# Nanobody variants against bacterial ribosomal protein bS20

Target, the bacterial small ribosomal subunit protein bS20: MANHKSSIKRIRQTNARRLRNRYYAKTARNAMKVLRATEDKNEAQALFPKVCSMLDKLAKKNVIHKNKAGNLKSKLAKHVNALA

Starting nanobody, numbered sequentially along its chain: QVQLQESGGGLVQAGGSLRLSCAASGRTSSINEVGWYRQAPGKEREFVATIWNFGMTLYADSVKGRFTISRDNAKNTVYLQMNSLKPEDTAVYYCAASTRRTISIIYDTSRVTYWGQGTQVTVSS

The two are predicted to dock like this:
């Protein structure tokens, strides 16, 4: 007879992980929006590593592909570097 | 339209801890970012920490690892947990809020929409 309790536990763990990953993705999108709208270089330089860390976390958790995370970071770096 | 009230300040010995609270009232749904500044005598207000409505936090280098900013949405209250306090942390601490969606209060007090009255923190040697 199959271990029904361990199957239920795995389903609950999968659902909890899905909710956390959705939250992390939404948080990263909001953080990128703040950084893209930043016009002050000092502020953008303070925000940039936080946003990059969020994108790296999404890639580590396979929420986005690492190539997408790299492309996003590159575009954000260009934005930051273009500010006076 | 928004009122900010700080509490939790006081006198503490070096190495001690305090938790500051910033309770917001009024039209709080318009607030996108809440943070803390501090002002020592004869100095300009200095950024300490901030938290956005979506949960991102940022800290000044001088407090990183010792201070933690957090939020209780049910109480419309932002907290600053200050651990390992040093005499140089002595200042009046101000709660600061912004209603601006994309412009942060980091390092620029002109962007603050609402200020609290301040709470004194004194760290003795």
């Amino acid at each position: 007879m199959a271990n029904h309790k361990s199957s239920i536990k795995r389903i609950r763990q999968t659902n909890a992980r899905r909710l956390r990953n959705r939250y992390y993705a939404k948080t990263a999108r909001n953080a990128m929006k703040v950084l893209r709208a930043t016009e002050d270089k000092n502020e953008a330089q303070a925000l940039f590593p936080k946003v990059c860390s969020m994108l790296d976390k999404l890639a580590k958790k396979n929420v986005i592909h690492k190539n997408k995370a790299g492309n996003l970071k590159s575009k954000l770096a260009k934005h930051v570097n273009a500010l006076a | 339209q928004v009122q900010l009230q700080e509490s939790g300040g006081g006198l503490v010995q070096a190495g001690g801890s305090l938790r500051l609270s910033c309770a917001a009232s009024g039209r709080t749904s318009s607030i996108n970012e809440v943070g803390w500044y501090r002002q020592a005598p004869g100095k300009e207000r200095e950024f300490v920490a901030t938290i956005w409505n979506f949960g991102m936090t940022l800290y000044a280098d001088s407090v990183k690892g010792r201070f933690t900013i957090s939020r209780d949405n049910a109480k419309n209250t932002v907290y600053l947990q200050m651990n390992s306090l040093k005499p140089e942390d002595t200042a009046v601490y101000y709660c600061a809020a912004s209603t601006r969606r994309t412009i942060s209060i980091i390092y620029d007090t002109s962007r603050v929409t609402y200020w609290g009255q301040g709470t004194q923190v004194t760290v003795s040697s």

All structures and binding changes described here are computed predictions, not measurements.

## 1. M56W

Is M56W predicted to reduce binding to the target? Yes, sharply, so the starting design remains the reference, the best design so far. In the binder's CDR2, Met56 rests against target Ala31, Lys50 and Met54. With tryptophan, no reliable complex emerges, perhaps because rigid rings cannot fit where a flexible chain does.

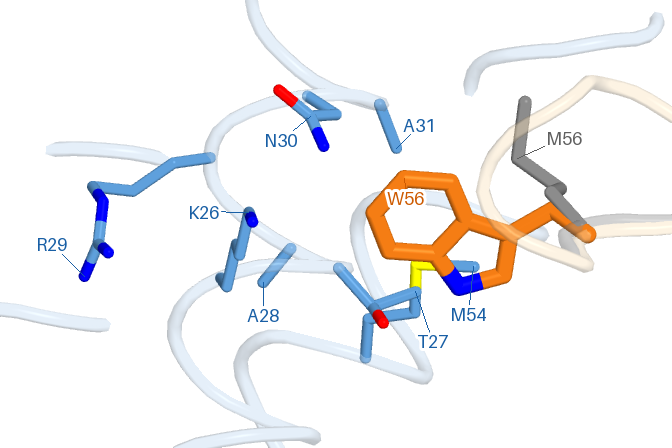
M56W overlaid on the reference pose near target Thr27, Ala31 and Met54, with the old side chain gray, the new one orange and target residues blue. Throughout, dashed lines are the polar contacts of just the one model drawn; only those that persist from model to model count as bonds in the text.

## 2. W52F

Would swapping the reference for the W52F variant improve our hit? No, it is a large predicted setback. Trp52 in CDR2 covers target Val34 and Leu47, whereas the variant has no dependable placement. The smaller ring may cover too little of this hydrophobic patch.

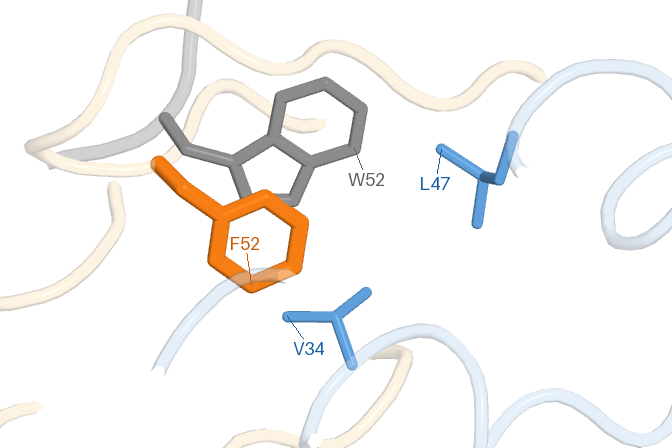
W52F beside target Val34 and Leu47.

## 3. L58V

Does the L58V variant hold on to the target more tightly? Seemingly not; its modelled grip stays similar, and the reference stands. Leu58 in CDR2 lies against target Ala46 and Lys50. The shorter valine only grazes Ala46 and Leu47, and binder Tyr107 leaves Ala46, suggesting that close packing here is partly dispensable.

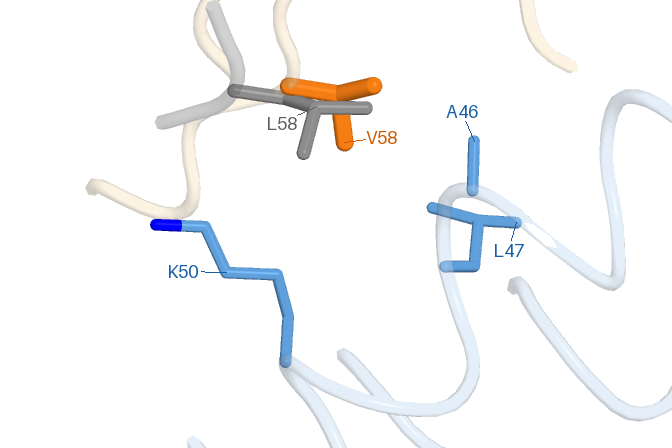
L58V with target Ala46, Leu47 and Lys50.

## 4. L58M

Does L58M reduce predicted binding? Yes, it does. Leucine's contacts with target Ala46 and Lys50 give way to an uncertain binding mode. Methionine is also hydrophobic, so the position may prefer a compact, branched shape.

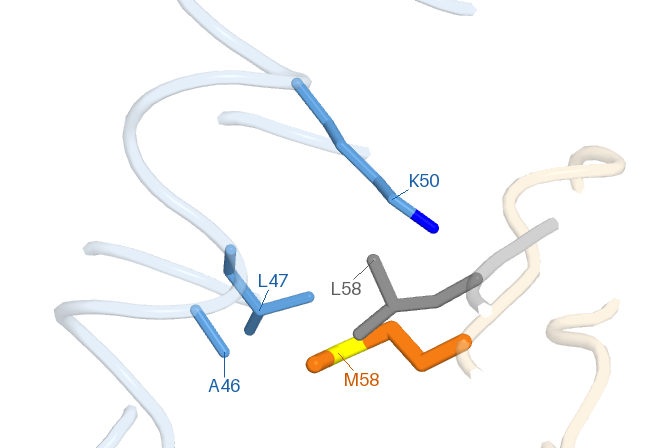
L58M near target Ala46, Leu47 and Lys50.

## 5. M56A

Would the M56A variant make a better hit than the reference? No, its predicted binding is far worse, and the complex is poorly defined. Alanine's methyl group probably cannot fill the space that methionine occupies among target Ala31, Lys50 and Met54.

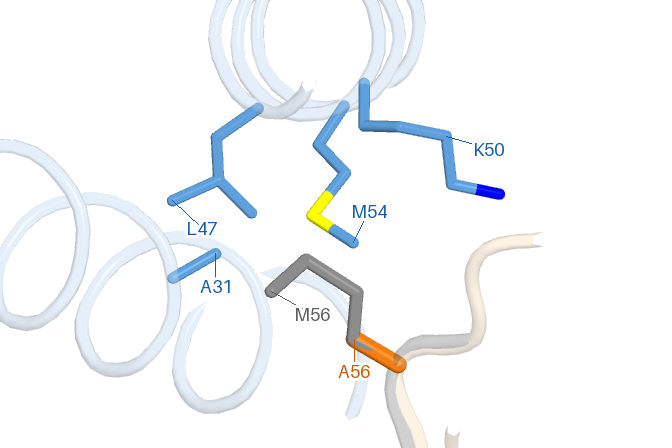
M56A overlaid on the reference pose, with target Ala31, Leu47, Lys50 and Met54.

## 6. F54Y

Does the F54Y variant grip the target more firmly? Seemingly not; its computed hold loosens greatly. Phe54 in CDR2 sits on a target helix at Asn30, Ala31 and Val34, but the tyrosine variant cannot be placed reliably. The added hydroxyl may crowd the site or be costly to bury.

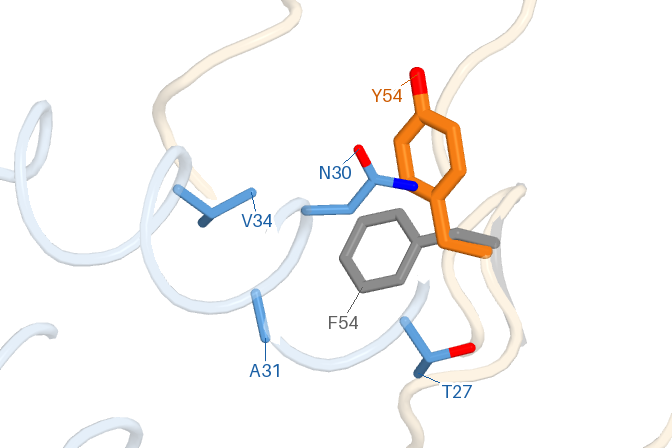
F54Y overlaid on the reference pose, with target Thr27, Asn30, Ala31 and Val34.

## 7. F54N

Is F54N expected to weaken binding? Yes, severely, and no convincing complex forms. Small, polar asparagine is probably a poor replacement for a ring that covers the nonpolar side chains of target Ala31 and Val34.

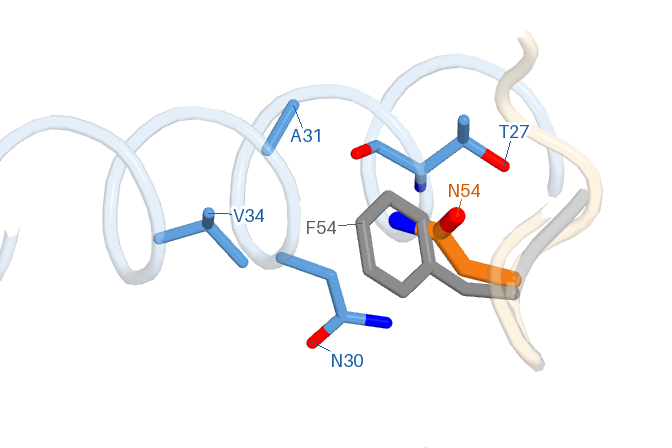
F54N overlaid on the reference pose, near target Asn30, Ala31 and Val34.

## 8. T57I

Would replacing the reference with the T57I variant improve our hit? No, the prediction is a major setback, with the binder's position left in doubt. Thr57 in CDR2 hydrogen-bonds to target Lys50 through its backbone. Isoleucine has the same backbone groups, so this contact does not explain the loss.

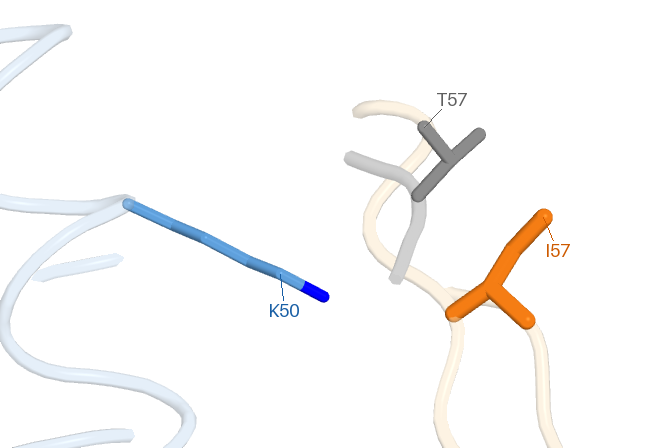
T57I beside target Lys50.

## 9. W52Y

Does the W52Y variant hold on more tightly? Apparently not; its predicted grip is much looser. Tryptophan's packing against target Val34 and Leu47 is replaced by no clear arrangement. As with phenylalanine, a single ring seems unable to stand in for the broader indole.

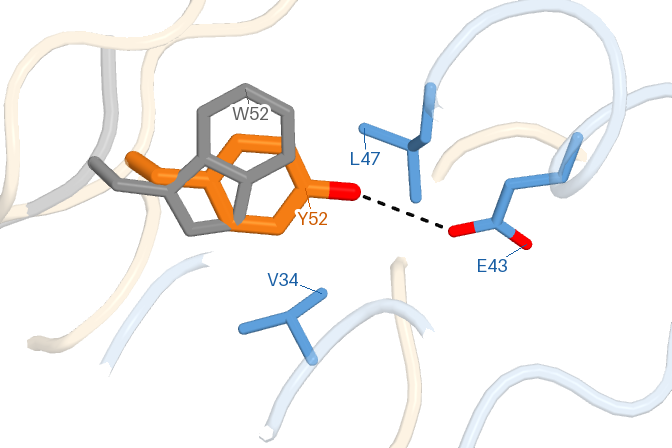
W52Y with target Val34, Glu43 and Leu47.

## 10. M56L

Does M56L reduce modelled binding? Yes, though less than tryptophan or alanine does here. The fit against target Ala31, Lys50 and Met54 again becomes uncertain. Leucine preserves hydrophobicity and approximate size, but may lack the reach and flexibility of unbranched methionine.

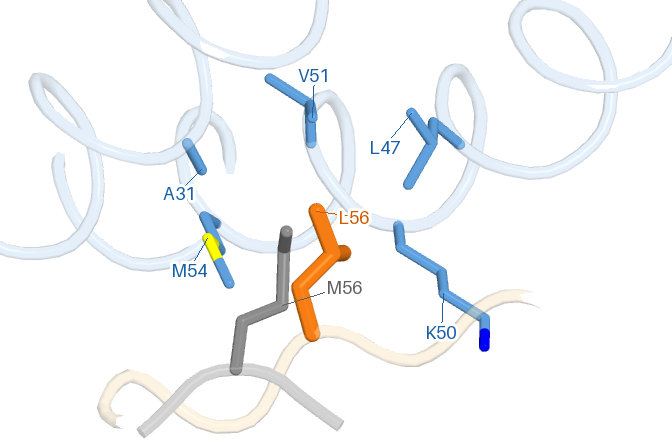
M56L among target Ala31, Leu47, Lys50, Val51 and Met54.

## 11. I106W

Would trading the reference for the I106W variant improve our hit? No, it is a lateral change in predicted binding, and the reference stays. Ile106 in CDR3 touches target Leu47, while tryptophan lies against Glu43 and Ala46. Binder Tyr107 shifts from target Ala46 to pack and hydrogen-bond with Asp40, so gains and losses plausibly cancel.

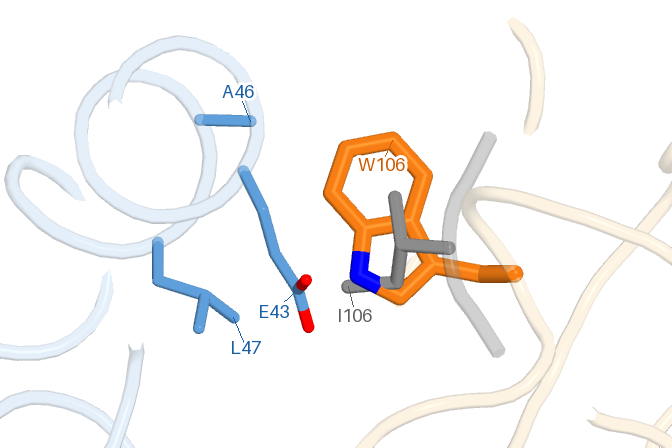
I106W near target Glu43, Ala46 and Leu47.

## 12. I105N

Does the I105N variant hold the target more tightly? Seemingly yes; its predicted grip is far stronger, and it becomes the reference. Ile105 in CDR3 has no consistent partner, whereas asparagine rests against Asp40 in a target loop and hydrogen-bonds to it. An amide can donate a hydrogen bond to a carboxylate, which a hydrocarbon side chain cannot.

The wider interface also shifts. Binder Met56 gains target Val34 and Leu47, and binder Leu58 also reaches Leu47. Meanwhile, binder Thr102, Ile106 and Tyr107 lose their packing against target Ala37, Leu47 and Ala46, respectively. The benefit may come from this reseating as well as from the new bond.

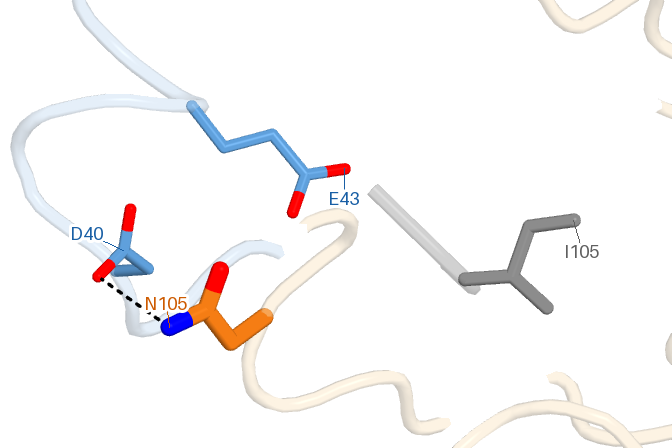
I105N with the earlier binder overlaid on the variant's pose, near target Asp40 and Glu43.

## 13. F54N

With I105N in place, does F54N reduce predicted binding? Yes, steeply again. Phe54 still covers target Asn30, Ala31 and Val34 in the reference, and asparagine leaves the docking unresolved. The altered CDR3 apparently cannot compensate for losing the ring.

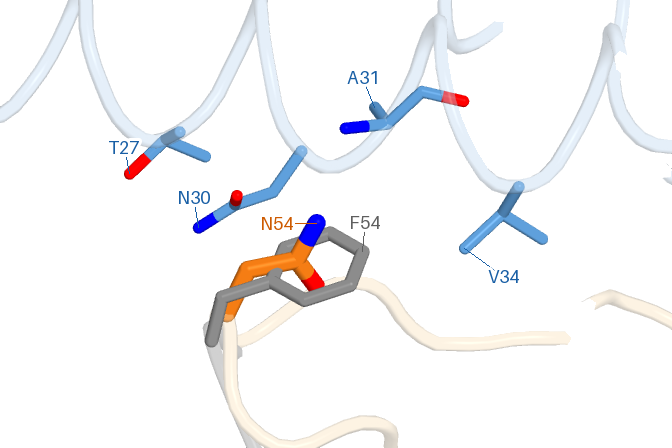
F54N overlaid on the I105N reference pose, with target Asn30, Ala31 and Val34.

## 14. S104N

Would adopting the S104N variant improve our hit? No, modelled binding is about level, so the substitution is not kept. Ser104 in CDR3 has no lasting contact in this reference, and asparagine reaches Thr38 in the target loop. An added contact need not bring an advantage.

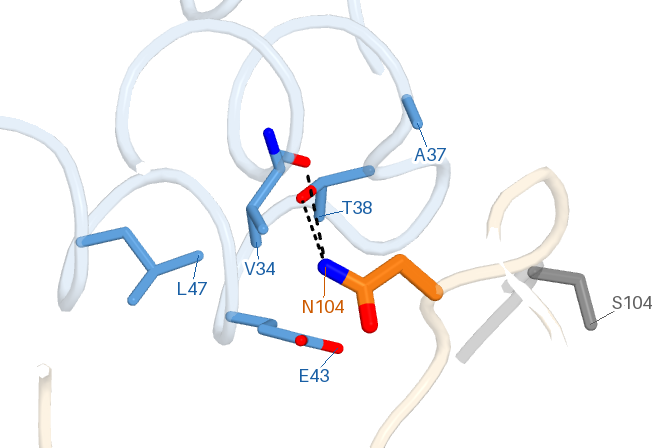
S104N with the reference overlaid on the variant's pose, near target Ala37, Thr38 and Glu43.

## 15. L58N

Does the L58N variant cling more tightly? Seemingly not; its predicted hold is far weaker, with no trustworthy binding mode. Leu58 now lies against target Ala46 and Leu47. Asparagine is similar in size but polar, and probably sheds water here without finding a hydrogen-bond partner in return.

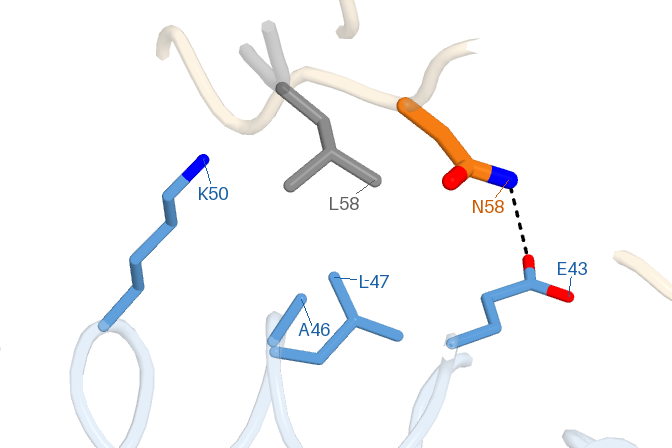
L58N with target Glu43, Ala46, Leu47 and Lys50.

## 16. I106R

Does I106R reduce predicted binding? No, it increases it, and the I105N/I106R variant becomes the reference. Ile106 touches target Glu43 and hydrogen-bonds to it through the backbone. Arginine keeps the packing and forms a salt bridge with Glu43, a likely source of the gain.

Elsewhere, binder Leu58 reaches Glu43, and binder Arg101 settles against target Lys33 and Val34. In exchange, binder Arg111 gives up its salt bridge to Glu43, and binder Asn105 stops packing against target Asp40.

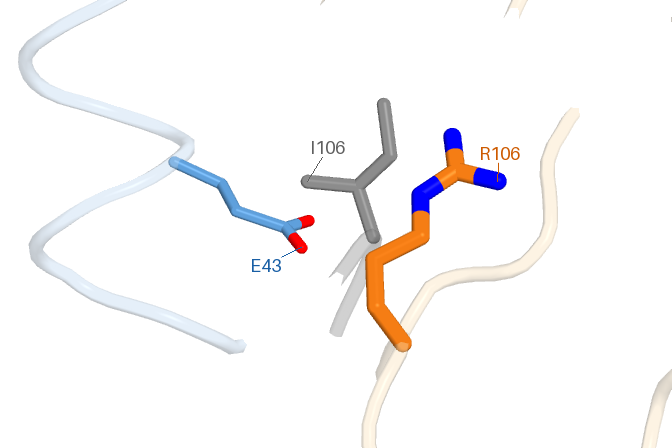
I106R beside target Glu43.

## 17. F54T

Would switching to the F54T variant improve our hit? No, it is a predicted setback. Threonine retains phenylalanine's contacts with target Asn30 and Ala31 but misses Val34, which binder Arg101 also loses. Leaving that valine less covered probably accounts for the decline.

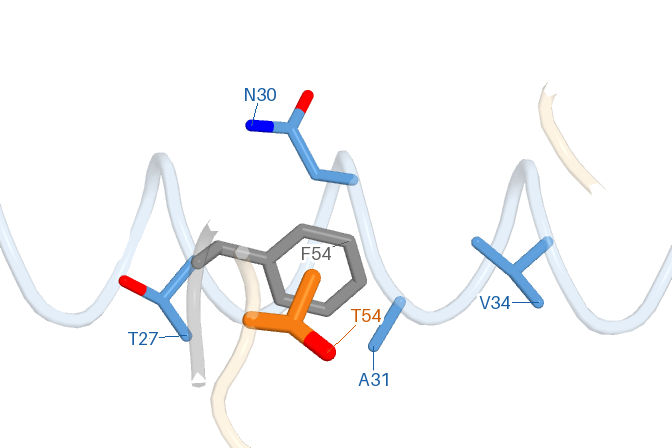
F54T with target Thr27, Asn30, Ala31 and Val34.

## 18. S104F

Does the S104F variant hold on more firmly? Seemingly not; its computed grip slackens greatly. In the current reference, Ser104 nestles against target Glu39, and their backbones share a hydrogen bond. Phenylalanine lies against Glu43 instead, while binder Leu58 loses target Glu43 and Leu47. The bulky ring may prevent the two loops from approaching closely, disturbing CDR2 in turn.

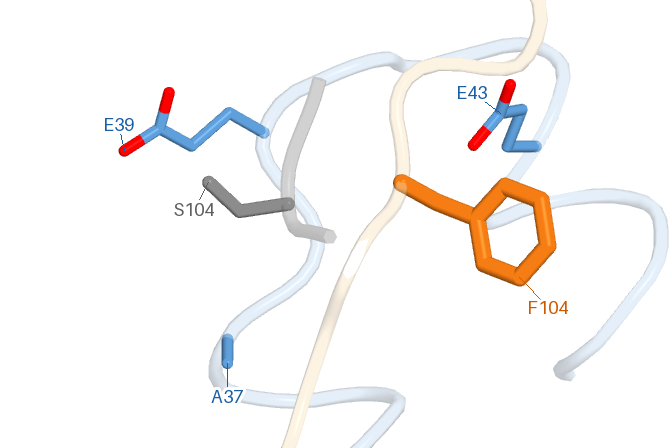
S104F near target Ala37, Glu39 and Glu43.

## 19. F54Q

Is F54Q predicted to reduce binding? Yes, by a wide margin. Glutamine keeps target Ala31 but trades Asn30 and Val34 for Thr27, and binder Met56 loses target Met54. A flexible, polar chain seems unable to reproduce the ring's flat, nonpolar face.

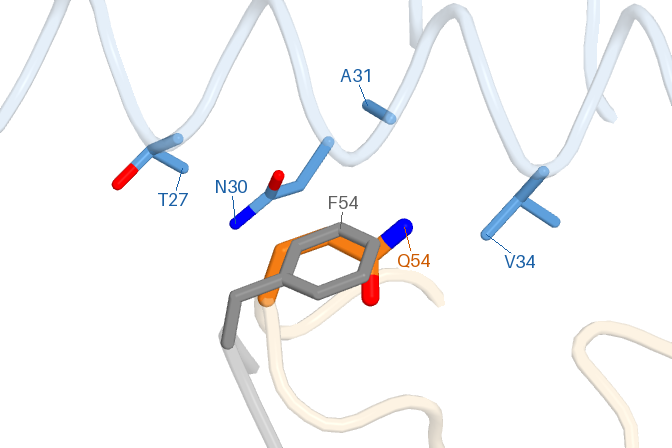
F54Q with target Thr27, Asn30, Ala31 and Val34.

## What this target wants from a binder

The best design overall is I105N/I106R, with far better predicted binding than the start: QVQLQESGGGLVQAGGSLRLSCAASGRTSSINEVGWYRQAPGKEREFVATIWNFGMTLYADSVKGRFTISRDNAKNTVYLQMNSLKPEDTAVYYCAASTRRTISNRYDTSRVTYWGQGTQVTVSS

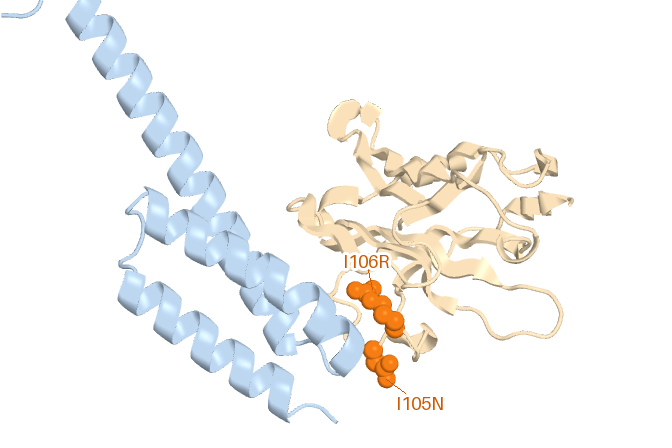
The whole final complex, with the target pale blue, the binder pale orange and the I105N/I106R side chains as orange spheres.

The predictions favor a closely fitted, hydrophobic CDR2 against the target's helices, around Ala31, Val34, Leu47 and Met54. On the binder, that means a broad indole at Trp52, a plain aromatic ring at Phe54, a flexible nonpolar chain at Met56 and a branched one at Leu58, where valine is tolerated in the starting design.

In CDR3, they favor polar and positive side chains facing the target's acidic stretch. In the final model, binder Arg106 pairs with target Glu43 and binder Arg111 with target Glu39, whose backbone bonds to the binder's small Ser104. Asparagine at binder position 105 brings the largest predicted gain, although it has no steady target contact in the final complex. Binder Arg101 and Thr102 add packing around target Val34, though Arg101 sits near the like charge of target Lys33.

The predictions argue against shrinking Trp52, adding polarity at Phe54 or Leu58, and resizing or branching Met56. They also disfavor isoleucine at binder position 57, methionine at 58 and a bulky ring at 104.